# Substitutions in a nanobody against a Fulvivirga protein

Our target is a carboxypeptidase-like regulatory domain-containing protein from Fulvivirga.

Target sequence: MISSFAVSHKNSYPKAADLSDGSRICLAKTEFMSISGIVISGNGIPLGHASILSPDHDQVTSTSLTGQFSITAPVNGLLEVSCQGHKTMTVTINHSSFLLIMLQPDGL

Starting nanobody, numbered sequentially along the chain: EVQLQASGGGLVQAGGSLRLSCAASRSAFDGNVFGWYRQAPGKQRELVASIDSSGQPQYPDSVKGRFAISRDNAENTVYLQMNSLKPEDTAVYYCNTISMGFDTFWGQGTQVTVSS

Backbone model:
């Protein structure tokens, strides 16, 4: 298995600083990183087919049968994590390249 | 080589507090996620706290507000502060770590007994 934590393959190039009308805006670069992790239920059981969404980067992935995922997202961005039968959770990345995400079961 | 050693268990009165420690080898500490689990007799093991490498904690609702996990990177140690203990918190407590390669390593358990 290739470890995803060792490589950040995508520093975002900034969105074009040049607007079509010729104006220039001094843009802060959005720094991106590879984030990997595991999604579990509250009793430590890995959750397969959970959805991981990076809304700020419009990227989505899903967990493997063992609950593992990898996604590229902004270093200070958010991940939305959902799985059938569990409450959806929003997680702040905070420059962490490896996350454990615990979802609480729905009460239904 | 990853080595984990949990300690700090014991007997405490209901309403009391205990602090568990999980000493980790240096190779296990950087970049890893740590978790505290417990298992009472006849029950399935359950996660009671986790902490990632940035120090972000997570807790199930059953212990939220009563338990606090922390990590001391300088001492390669993870702690579990357990407050307002109840008899139902009686269990063997284990720490574990999950590496970025998704290998999971467990420490030996420490017994916590909460008397009424």
């Amino acid at each position: 298995m290739i470890s995803s934590f060792a490589v950040s393959h995508k520093n975002s190039y900034p969105k074009a600083a040049d607007l079509s009308d010729g104006s220039r805006i001094c843009l802060a670069k959005t720094e991106f990183m590879s984030i990997s992790g595991i999604v579990i239920s509250g009793n430590g059981i890995p959750l397969g087919h959970a959805s991981i969404l990076s809304p700020d980067h419009d990227q989505v992935t899903s967990t493997s049968l063992t609950g593992q995922f990898s996604i590229t997202a902004p270093v200070n961005g958010l991940l939305e994590v959902s799985c059938q039968g569990h409450k959806t959770m929003t997680v702040t990345i905070n420059h962490s390249s490896f996350l454990l995400i615990m979802l609480q079961p729905d009460g239904l | 080589e990853v080595q984990l050693q949990a300690s700090g268990g014991g007997l405490v009165q209901a309403g009391g507090s205990l602090r568990l420690s999980c000493a980790a080898s240096r190779s296990a500490f950087d970049g890893n996620v740590f978790g505290w689990y417990r298992q009472a007799p006849g029950k399935q093991r359950e996660l009671v706290a986790s902490i990632d490498s940035s120090g972000q904690p997570q807790y199930p609702d059953s212990v939220k507000g009563r338990f606090a996990i922390s990590r001391d990177n300088a001492e390669n140690t993870v702690y579990l502060q357990m407050n307002s203990l109840k008899p139902e918190d009686t269990a063997v407590y284990y720490c574990n770590t999950i590496s970025m390669g998704f290998d999971t390593f467990w420490g030996q358990g420490t017994q916590v007994t909460v008397s009424s």

Every structure and every effect on binding here is computed, not measured.

## Round 1: Asp52Ser + Ile98Tyr

The predicted binding call for Asp52Ser + Ile98Tyr is a large loss against the current lead, our starting design. The binder's Asp52, in CDR2, only grazes target Ser96, Phe98 and Leu99, while its Ile98, in CDR3, rests against target Phe98. Tyrosine may crowd that greasy contact, but the variant cannot be placed reliably, and either change could be responsible.

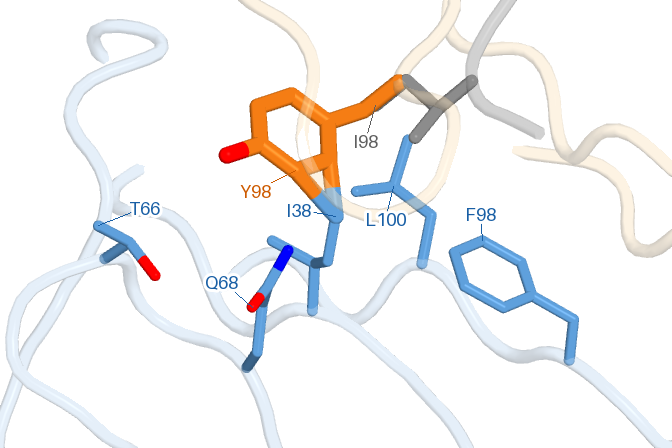
Ile98Tyr near target Ile38, Phe98 and Leu100, with the old side chain gray, the new one orange and target residues blue. Here and below, any dashes link polar atoms that lie close in one sampled model; some don't hold up in repeat predictions, and the text doesn't count them.

## Round 2: Ile98Leu + Phe102Val

Ile98Leu + Phe102Val seems to hurt predicted binding badly. The binder's Phe102, also in CDR3, lies across target Gly37, Gln68 and Phe98. Leucine preserves size and greasiness at 98, whereas valine gives up a broad ring, so I suspect the valine. With no dependable pose, that remains a guess.

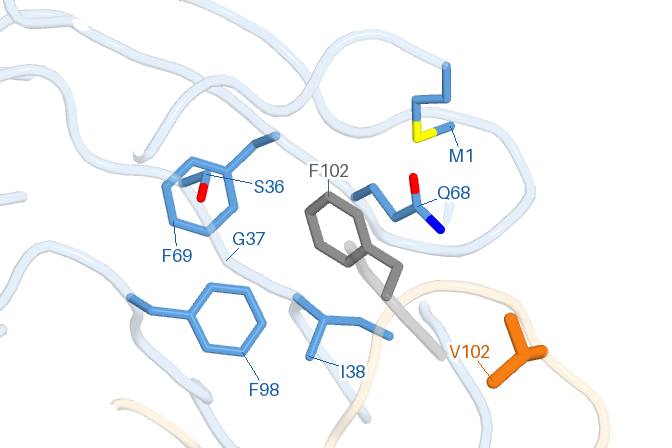
Phe102Val overlaid on the earlier pose, near target Gly37, Gln68 and Phe98.

## Round 3: Gly31Leu + Phe102His

Between the current lead and Gly31Leu + Phe102His, the better predicted binder is the lead. The binder's Gly31, in CDR1, just brushes target Phe98. Leucine adds bulk there, and histidine makes the ring at 102 smaller and more polar. Either might disturb the fit, which is now uncertain.

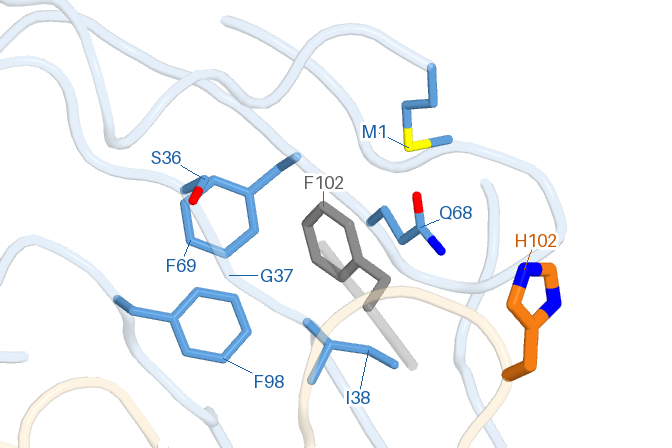
Phe102His overlaid on the earlier pose, near target Gly37, Gln68 and Phe98.

## Round 4: Ile98Phe

With Ile98Phe, the binder is predicted to hold the target far less firmly. This time we have a single substitution, and it is enough to leave no convincing pose. Phenylalanine is hydrophobic, like isoleucine, so I infer that the space beside target Phe98 is selective for size and shape.

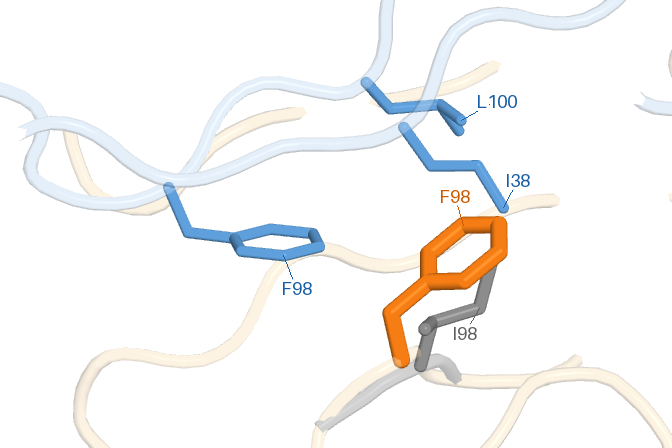
Ile98Phe beside target Ile38, Phe98 and Leu100.

## Round 5: Ile98Pro + Ser99Asp

Ile98Pro + Ser99Asp is expected to leave the binder much less able to bind. Its Ile98 leans on target Phe98, which its Ser99 only skims. Proline constrains the backbone and aspartate brings charge near a greasy surface. Both are plausible costs, but the unresolved pose cannot separate them.

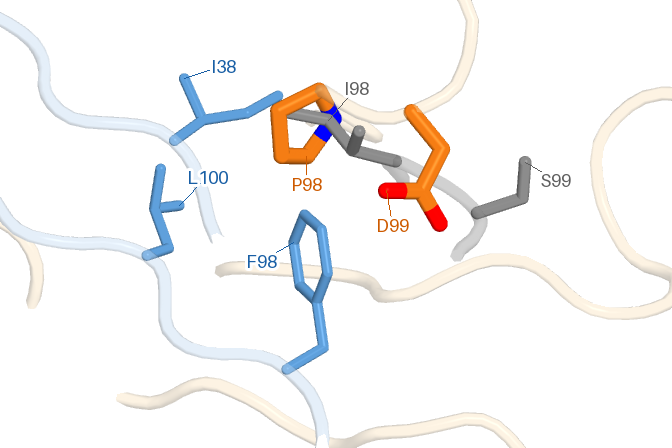
Ile98Pro + Ser99Asp near target Ile38, Phe98 and Leu100.

## Round 6: Ser53Arg + Phe102Trp

Judged against the current lead, Ser53Arg + Phe102Trp confers greatly diminished predicted binding. The binder's Ser53, in CDR2, has only glancing contact with target Ser96. Tryptophan keeps position 102 aromatic, but both replacements demand more room, perhaps more than is available. No trustworthy arrangement emerges.

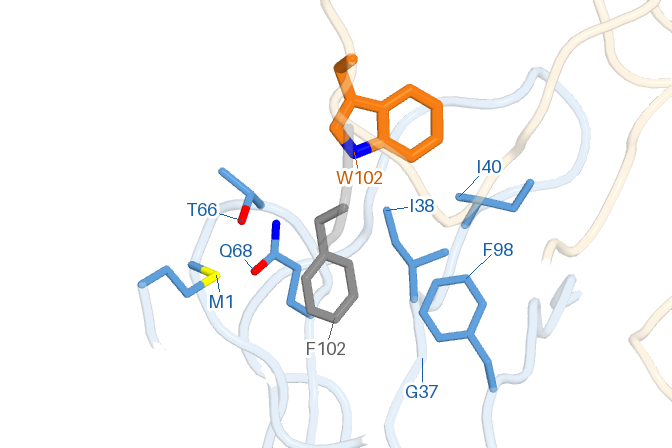
Phe102Trp overlaid on the earlier pose, near target Gly37, Ile38, Gln68 and Phe98.

## Round 7: Val33Tyr + Ile98Tyr

For Val33Tyr + Ile98Tyr, the predicted call is a large loss. The binder's Val33, in CDR1, nestles against target Phe98, Leu99 and Leu100, a hydrophobic stretch of strand. Two compact side chains around target Phe98 become large rings, and the pose turns uncertain. Overcrowding would fit what we saw with Ile98Phe.

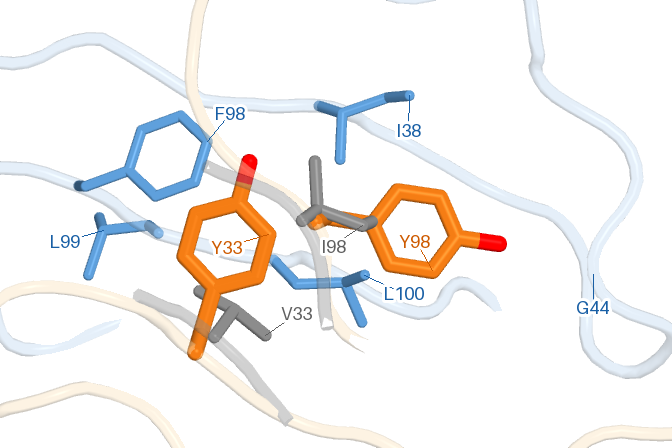
Val33Tyr + Ile98Tyr overlaid on the earlier pose, near target Phe98, Leu99 and Leu100.

## Round 8: Gln56Tyr + Ser99Ile + Met100Val + Phe102Leu

Gln56Tyr + Ser99Ile + Met100Val + Phe102Leu appears very damaging to predicted binding. The binder's Gln56, in CDR2, hydrogen-bonds to the backbone of target Thr92, and tyrosine removes its amide. The other changes reshape CDR3, where Met100 and Phe102 meet target Phe98. They are all hydrophobic, yet the variant finds no reliable placement.

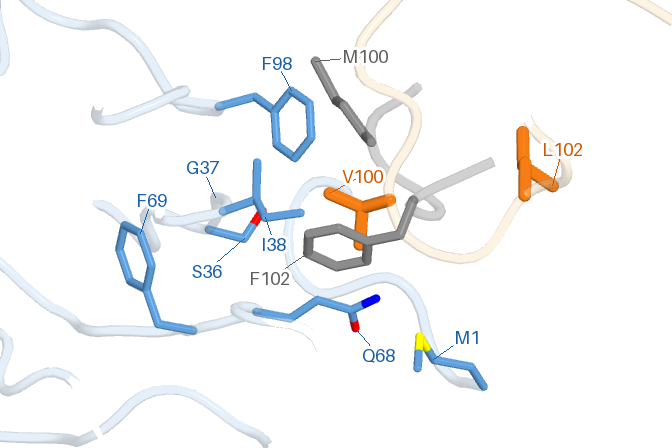
Met100Val and Phe102Leu overlaid on the earlier pose, near target Gly37, Gln68 and Phe98.

## Round 9: Gln58Glu + Phe102Asn

Compare Gln58Glu + Phe102Asn with the current lead, and the lead is by far the better predicted binder. The binder's Gln58, in CDR2, contacts target Met89, Ile101 and Met102 and hydrogen-bonds to the backbone of target Leu100 and Met102. Glutamate lacks the amide's donor group, and asparagine at 102 lacks the ring. Either could explain why no clear pose remains.

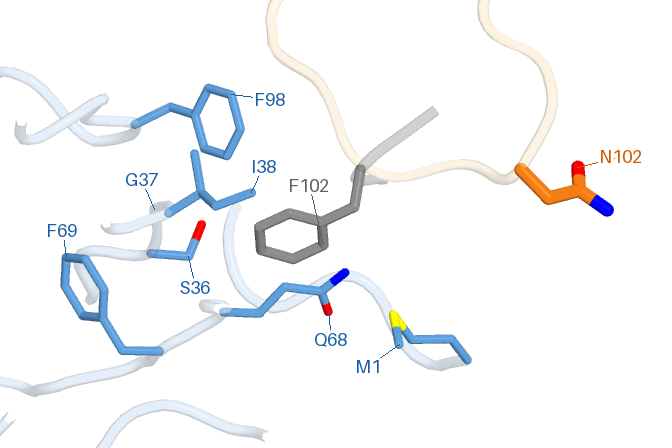
Phe102Asn overlaid on the earlier pose, near target Gly37, Gln68 and Phe98.

## Round 10: Val33Trp + Ser99Lys + Met100Tyr + Phe102Gln

With Val33Trp + Ser99Lys + Met100Tyr + Phe102Gln, the modelled hold on the target is much weaker. All four binder positions border target Phe98. We add bulk at 33 and 100, charge at 99 and polarity at 102, probably disrupting the hydrophobic cluster, though the new contacts cannot be read with confidence.

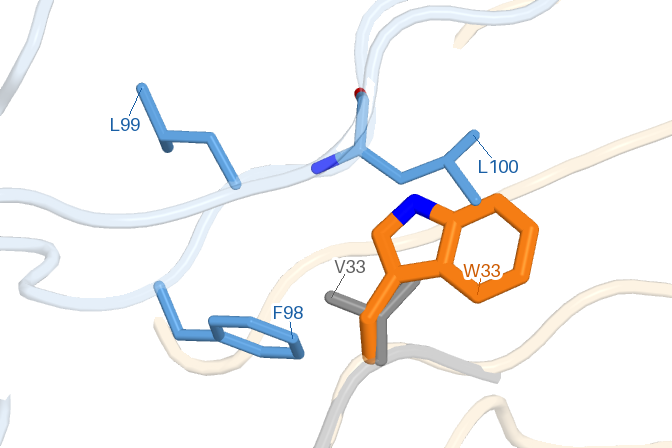
Val33Trp overlaid on the earlier pose, near target Phe98, Leu99 and Leu100.

## Round 11: Asp52Glu + Tyr59Arg + Ile98His + Phe102Arg

Asp52Glu + Tyr59Arg + Ile98His + Phe102Arg is expected to leave the binder less able to bind. Its Asp52 and Tyr59 are peripheral, the latter brushing target Met102 and Gln104. Its hydrophobic Ile98 and Phe102 give way to polar residues beside target Phe98, a likely cost. The pose is uncertain, and the contacts don't explain why this loss is milder than most.

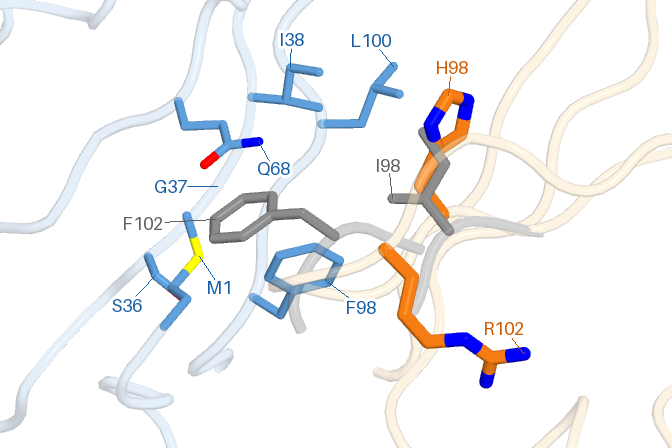
Ile98His and Phe102Arg overlaid on the earlier pose, near target Ile38, Gln68 and Phe98.

## Round 12: Gly31Leu + Phe102Ser

Relative to the current lead, Gly31Leu + Phe102Ser sharply reduces predicted binding, with no credible pose. Round 3 has the same leucine and loses less, so the difference lies at binder position 102. Histidine may retain some of the flat contact with target Gly37, Gln68 and Phe98 that serine cannot supply.

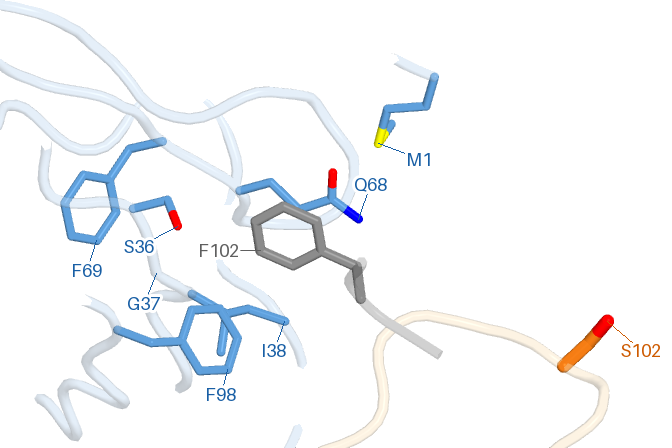
Phe102Ser overlaid on the earlier pose, near target Gly37, Gln68 and Phe98.

## Round 13: Ser50Tyr + Ser54Lys

The computed verdict on Ser50Tyr + Ser54Lys is a large loss. In CDR2, the binder's Ser50 lightly meets target Leu100 and Met102, and its Ser54 skims target Asn94 and Ser96. The enlarged variant has no dependable pose, which suggests that light contact need not mean spare room.

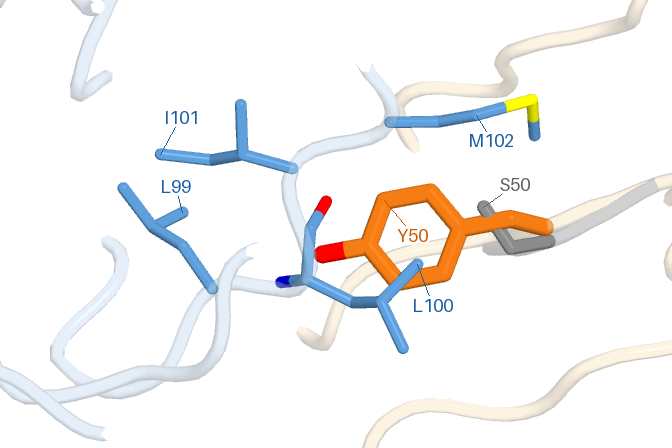
Ser50Tyr overlaid on the earlier pose, near target Leu100 and Met102.

## Round 14: Met100Pro

Met100Pro seems to help predicted binding, and it becomes the current lead. Proline rests against target Phe98, just as methionine does, so the partner alone doesn't explain the gain. Its ring offers a compact nonpolar surface and restricts the backbone, perhaps holding CDR3 in a suitable shape. In this new lead, the binder's Ile98 also reaches target Ile38, and its Ser54 hydrogen-bonds to target Ser96.

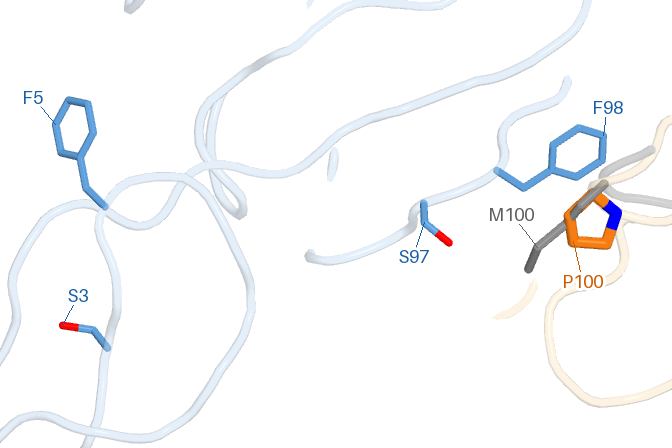
Met100Pro near target Phe5, Ser97 and Phe98.

## Round 15: Ser54Thr + Pro57Thr + Ile98Leu + Thr104Gln

Between the current lead and Ser54Thr + Pro57Thr + Ile98Leu + Thr104Gln, the better predicted binder is the variant, and we carry all four forward. The binder's Thr54, with its extra methyl group, trades the hydrogen bond to target Ser96 for close packing. Its Leu98 keeps target Phe98 but lets go of Ile38. Positions 57 and 104 make no lasting target contact before or after, while the binder's framework Gln44 gains a hydrogen bond to target Asn43.

No single substitution can take the credit. Still, leucine is evidently tolerated at 98 in this setting, which strengthens our suspicion of the valine in round 2.

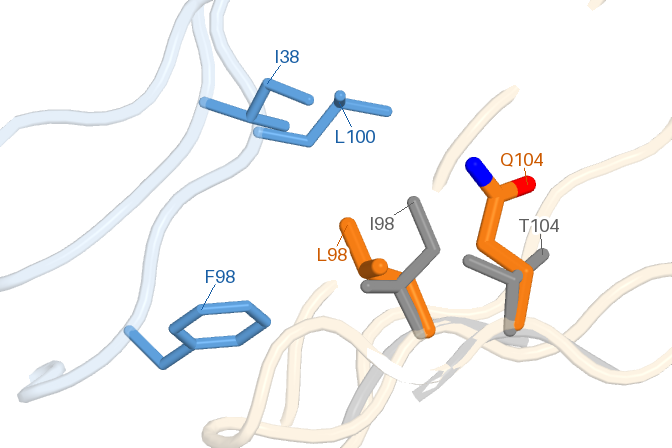
Ile98Leu and Thr104Gln, with target Ile38, Phe98 and Leu100 drawn.

## Round 16: Gln56Asn + Gly101Ser

With Gln56Asn + Gly101Ser, the binder is predicted to hold the target more firmly, and both join the current lead. The shorter Asn56 gives up the hydrogen bond to the backbone of target Thr92 and only brushes target Thr92, Ile93, Asn94, Ser96 and Leu99. But its neighbours gain: the binder's Asp52 hydrogen-bonds to target Ser96, and its Thr54 forms hydrogen bonds with target Asn94, including to its backbone.

The shorter amide may let CDR2 settle against this target loop. Binder position 101 has no steady target contact as glycine or serine, though the change could contribute through the shape of CDR3.

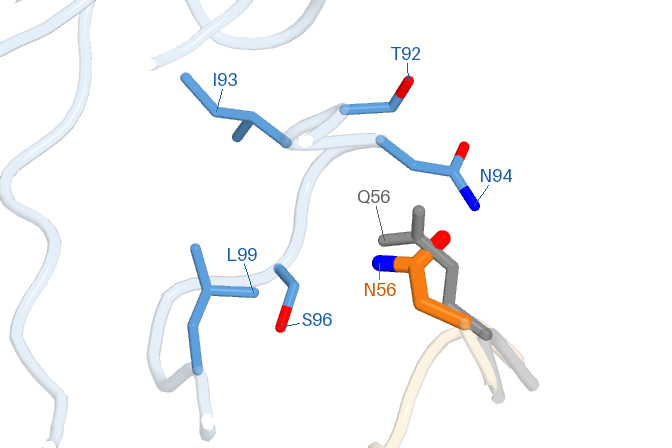
Gln56Asn near target Thr92, Ile93, Asn94, Ser96 and Leu99.

## Round 17: Asn56Asp

Asn56Asp is expected to leave the binder far less able to bind. Aspartate is nearly the same shape, but it is charged and lacks the amide donor. It grazes only target Thr92 and Asn94, and the hydrogen bonds from the binder's Asp52 and Thr54 disappear. The binder's Glu46 and Leu47 pick up contacts with target Asn43 and Ile40, respectively, without making up the loss. I infer that a negative charge here unsettles the polar network, so we keep asparagine.

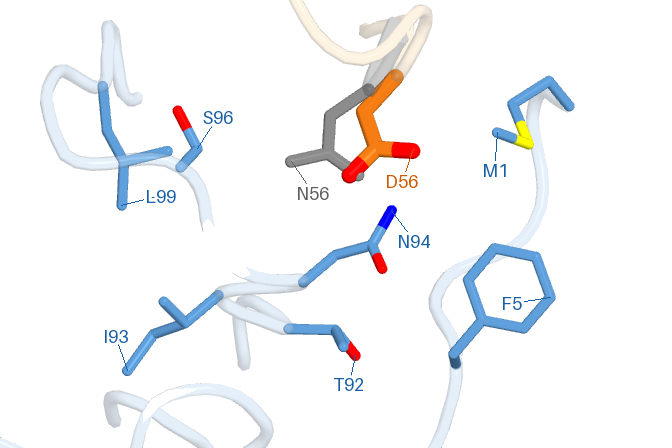
Asn56Asp near target Thr92, Asn94 and Ser96.

## Round 18: Gln58Trp + Ser99Trp

Judged against the current lead, Gln58Trp + Ser99Trp confers greatly diminished predicted binding, and the binder adopts a different pose. Its Trp58 lies against target Pro46, abandoning glutamine's contacts with target Met89 and Ile101 and its hydrogen bonds to the backbone of target Leu100 and Met102. Its Trp99 loses serine's light touch on target Phe98. Losing the amide anchor is a plausible cause, though the bulk at 99 may share the blame.

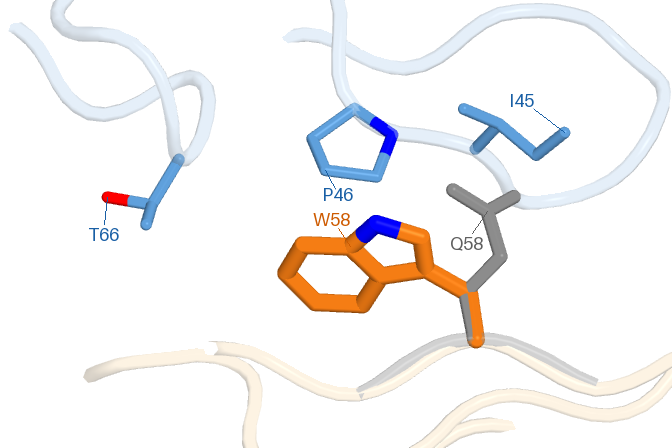
Gln58Trp near target Ile45, Pro46 and Thr66, with the old binder overlaid on the new pose.

## The final design and what the target wants

The best design is the round 16 lead, carrying Ser54Thr + Gln56Asn + Pro57Thr + Ile98Leu + Met100Pro + Gly101Ser + Thr104Gln. It is predicted to bind far better than the start, with a confidently modelled interface.

Final sequence: EVQLQASGGGLVQAGGSLRLSCAASRSAFDGNVFGWYRQAPGKQRELVASIDSTGNTQYPDSVKGRFAISRDNAENTVYLQMNSLKPEDTAVYYCNTLSPSFDQFWGQGTQVTVSS

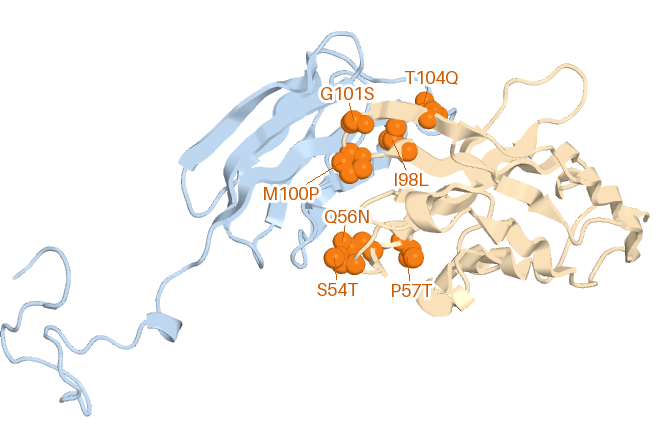
The whole final complex, with the target pale blue, the binder pale orange and side chains that differ from the start as orange spheres.

The predictions favor a close-fitting hydrophobic cluster around target Phe98. On the binder, that means a compact Val33, leucine or isoleucine at 98, proline at 100, and Phe102, whose ring also covers target Gly37, Ile38 and Gln68. Every variant replacing Phe102 fares worse, although each carries other changes too.

They also favor hydrogen bonds to the target's backbone. The binder's Gln58 supplies an amide for target Leu100 and Met102. Its Leu47 pairs backbone to backbone with target Gly42 and joins its Pro60 against target Met102. Facing target Asn94 and Ser96, the preferred binder residues are small and polar: Asp52, Thr54 and a neutral Asn56.

The clearest things to avoid, each tested alone, are phenylalanine at binder position 98 and aspartate at 56. Combined substitutions also argue against bulk at 33, 50 or 99, and against giving up the amide at 58.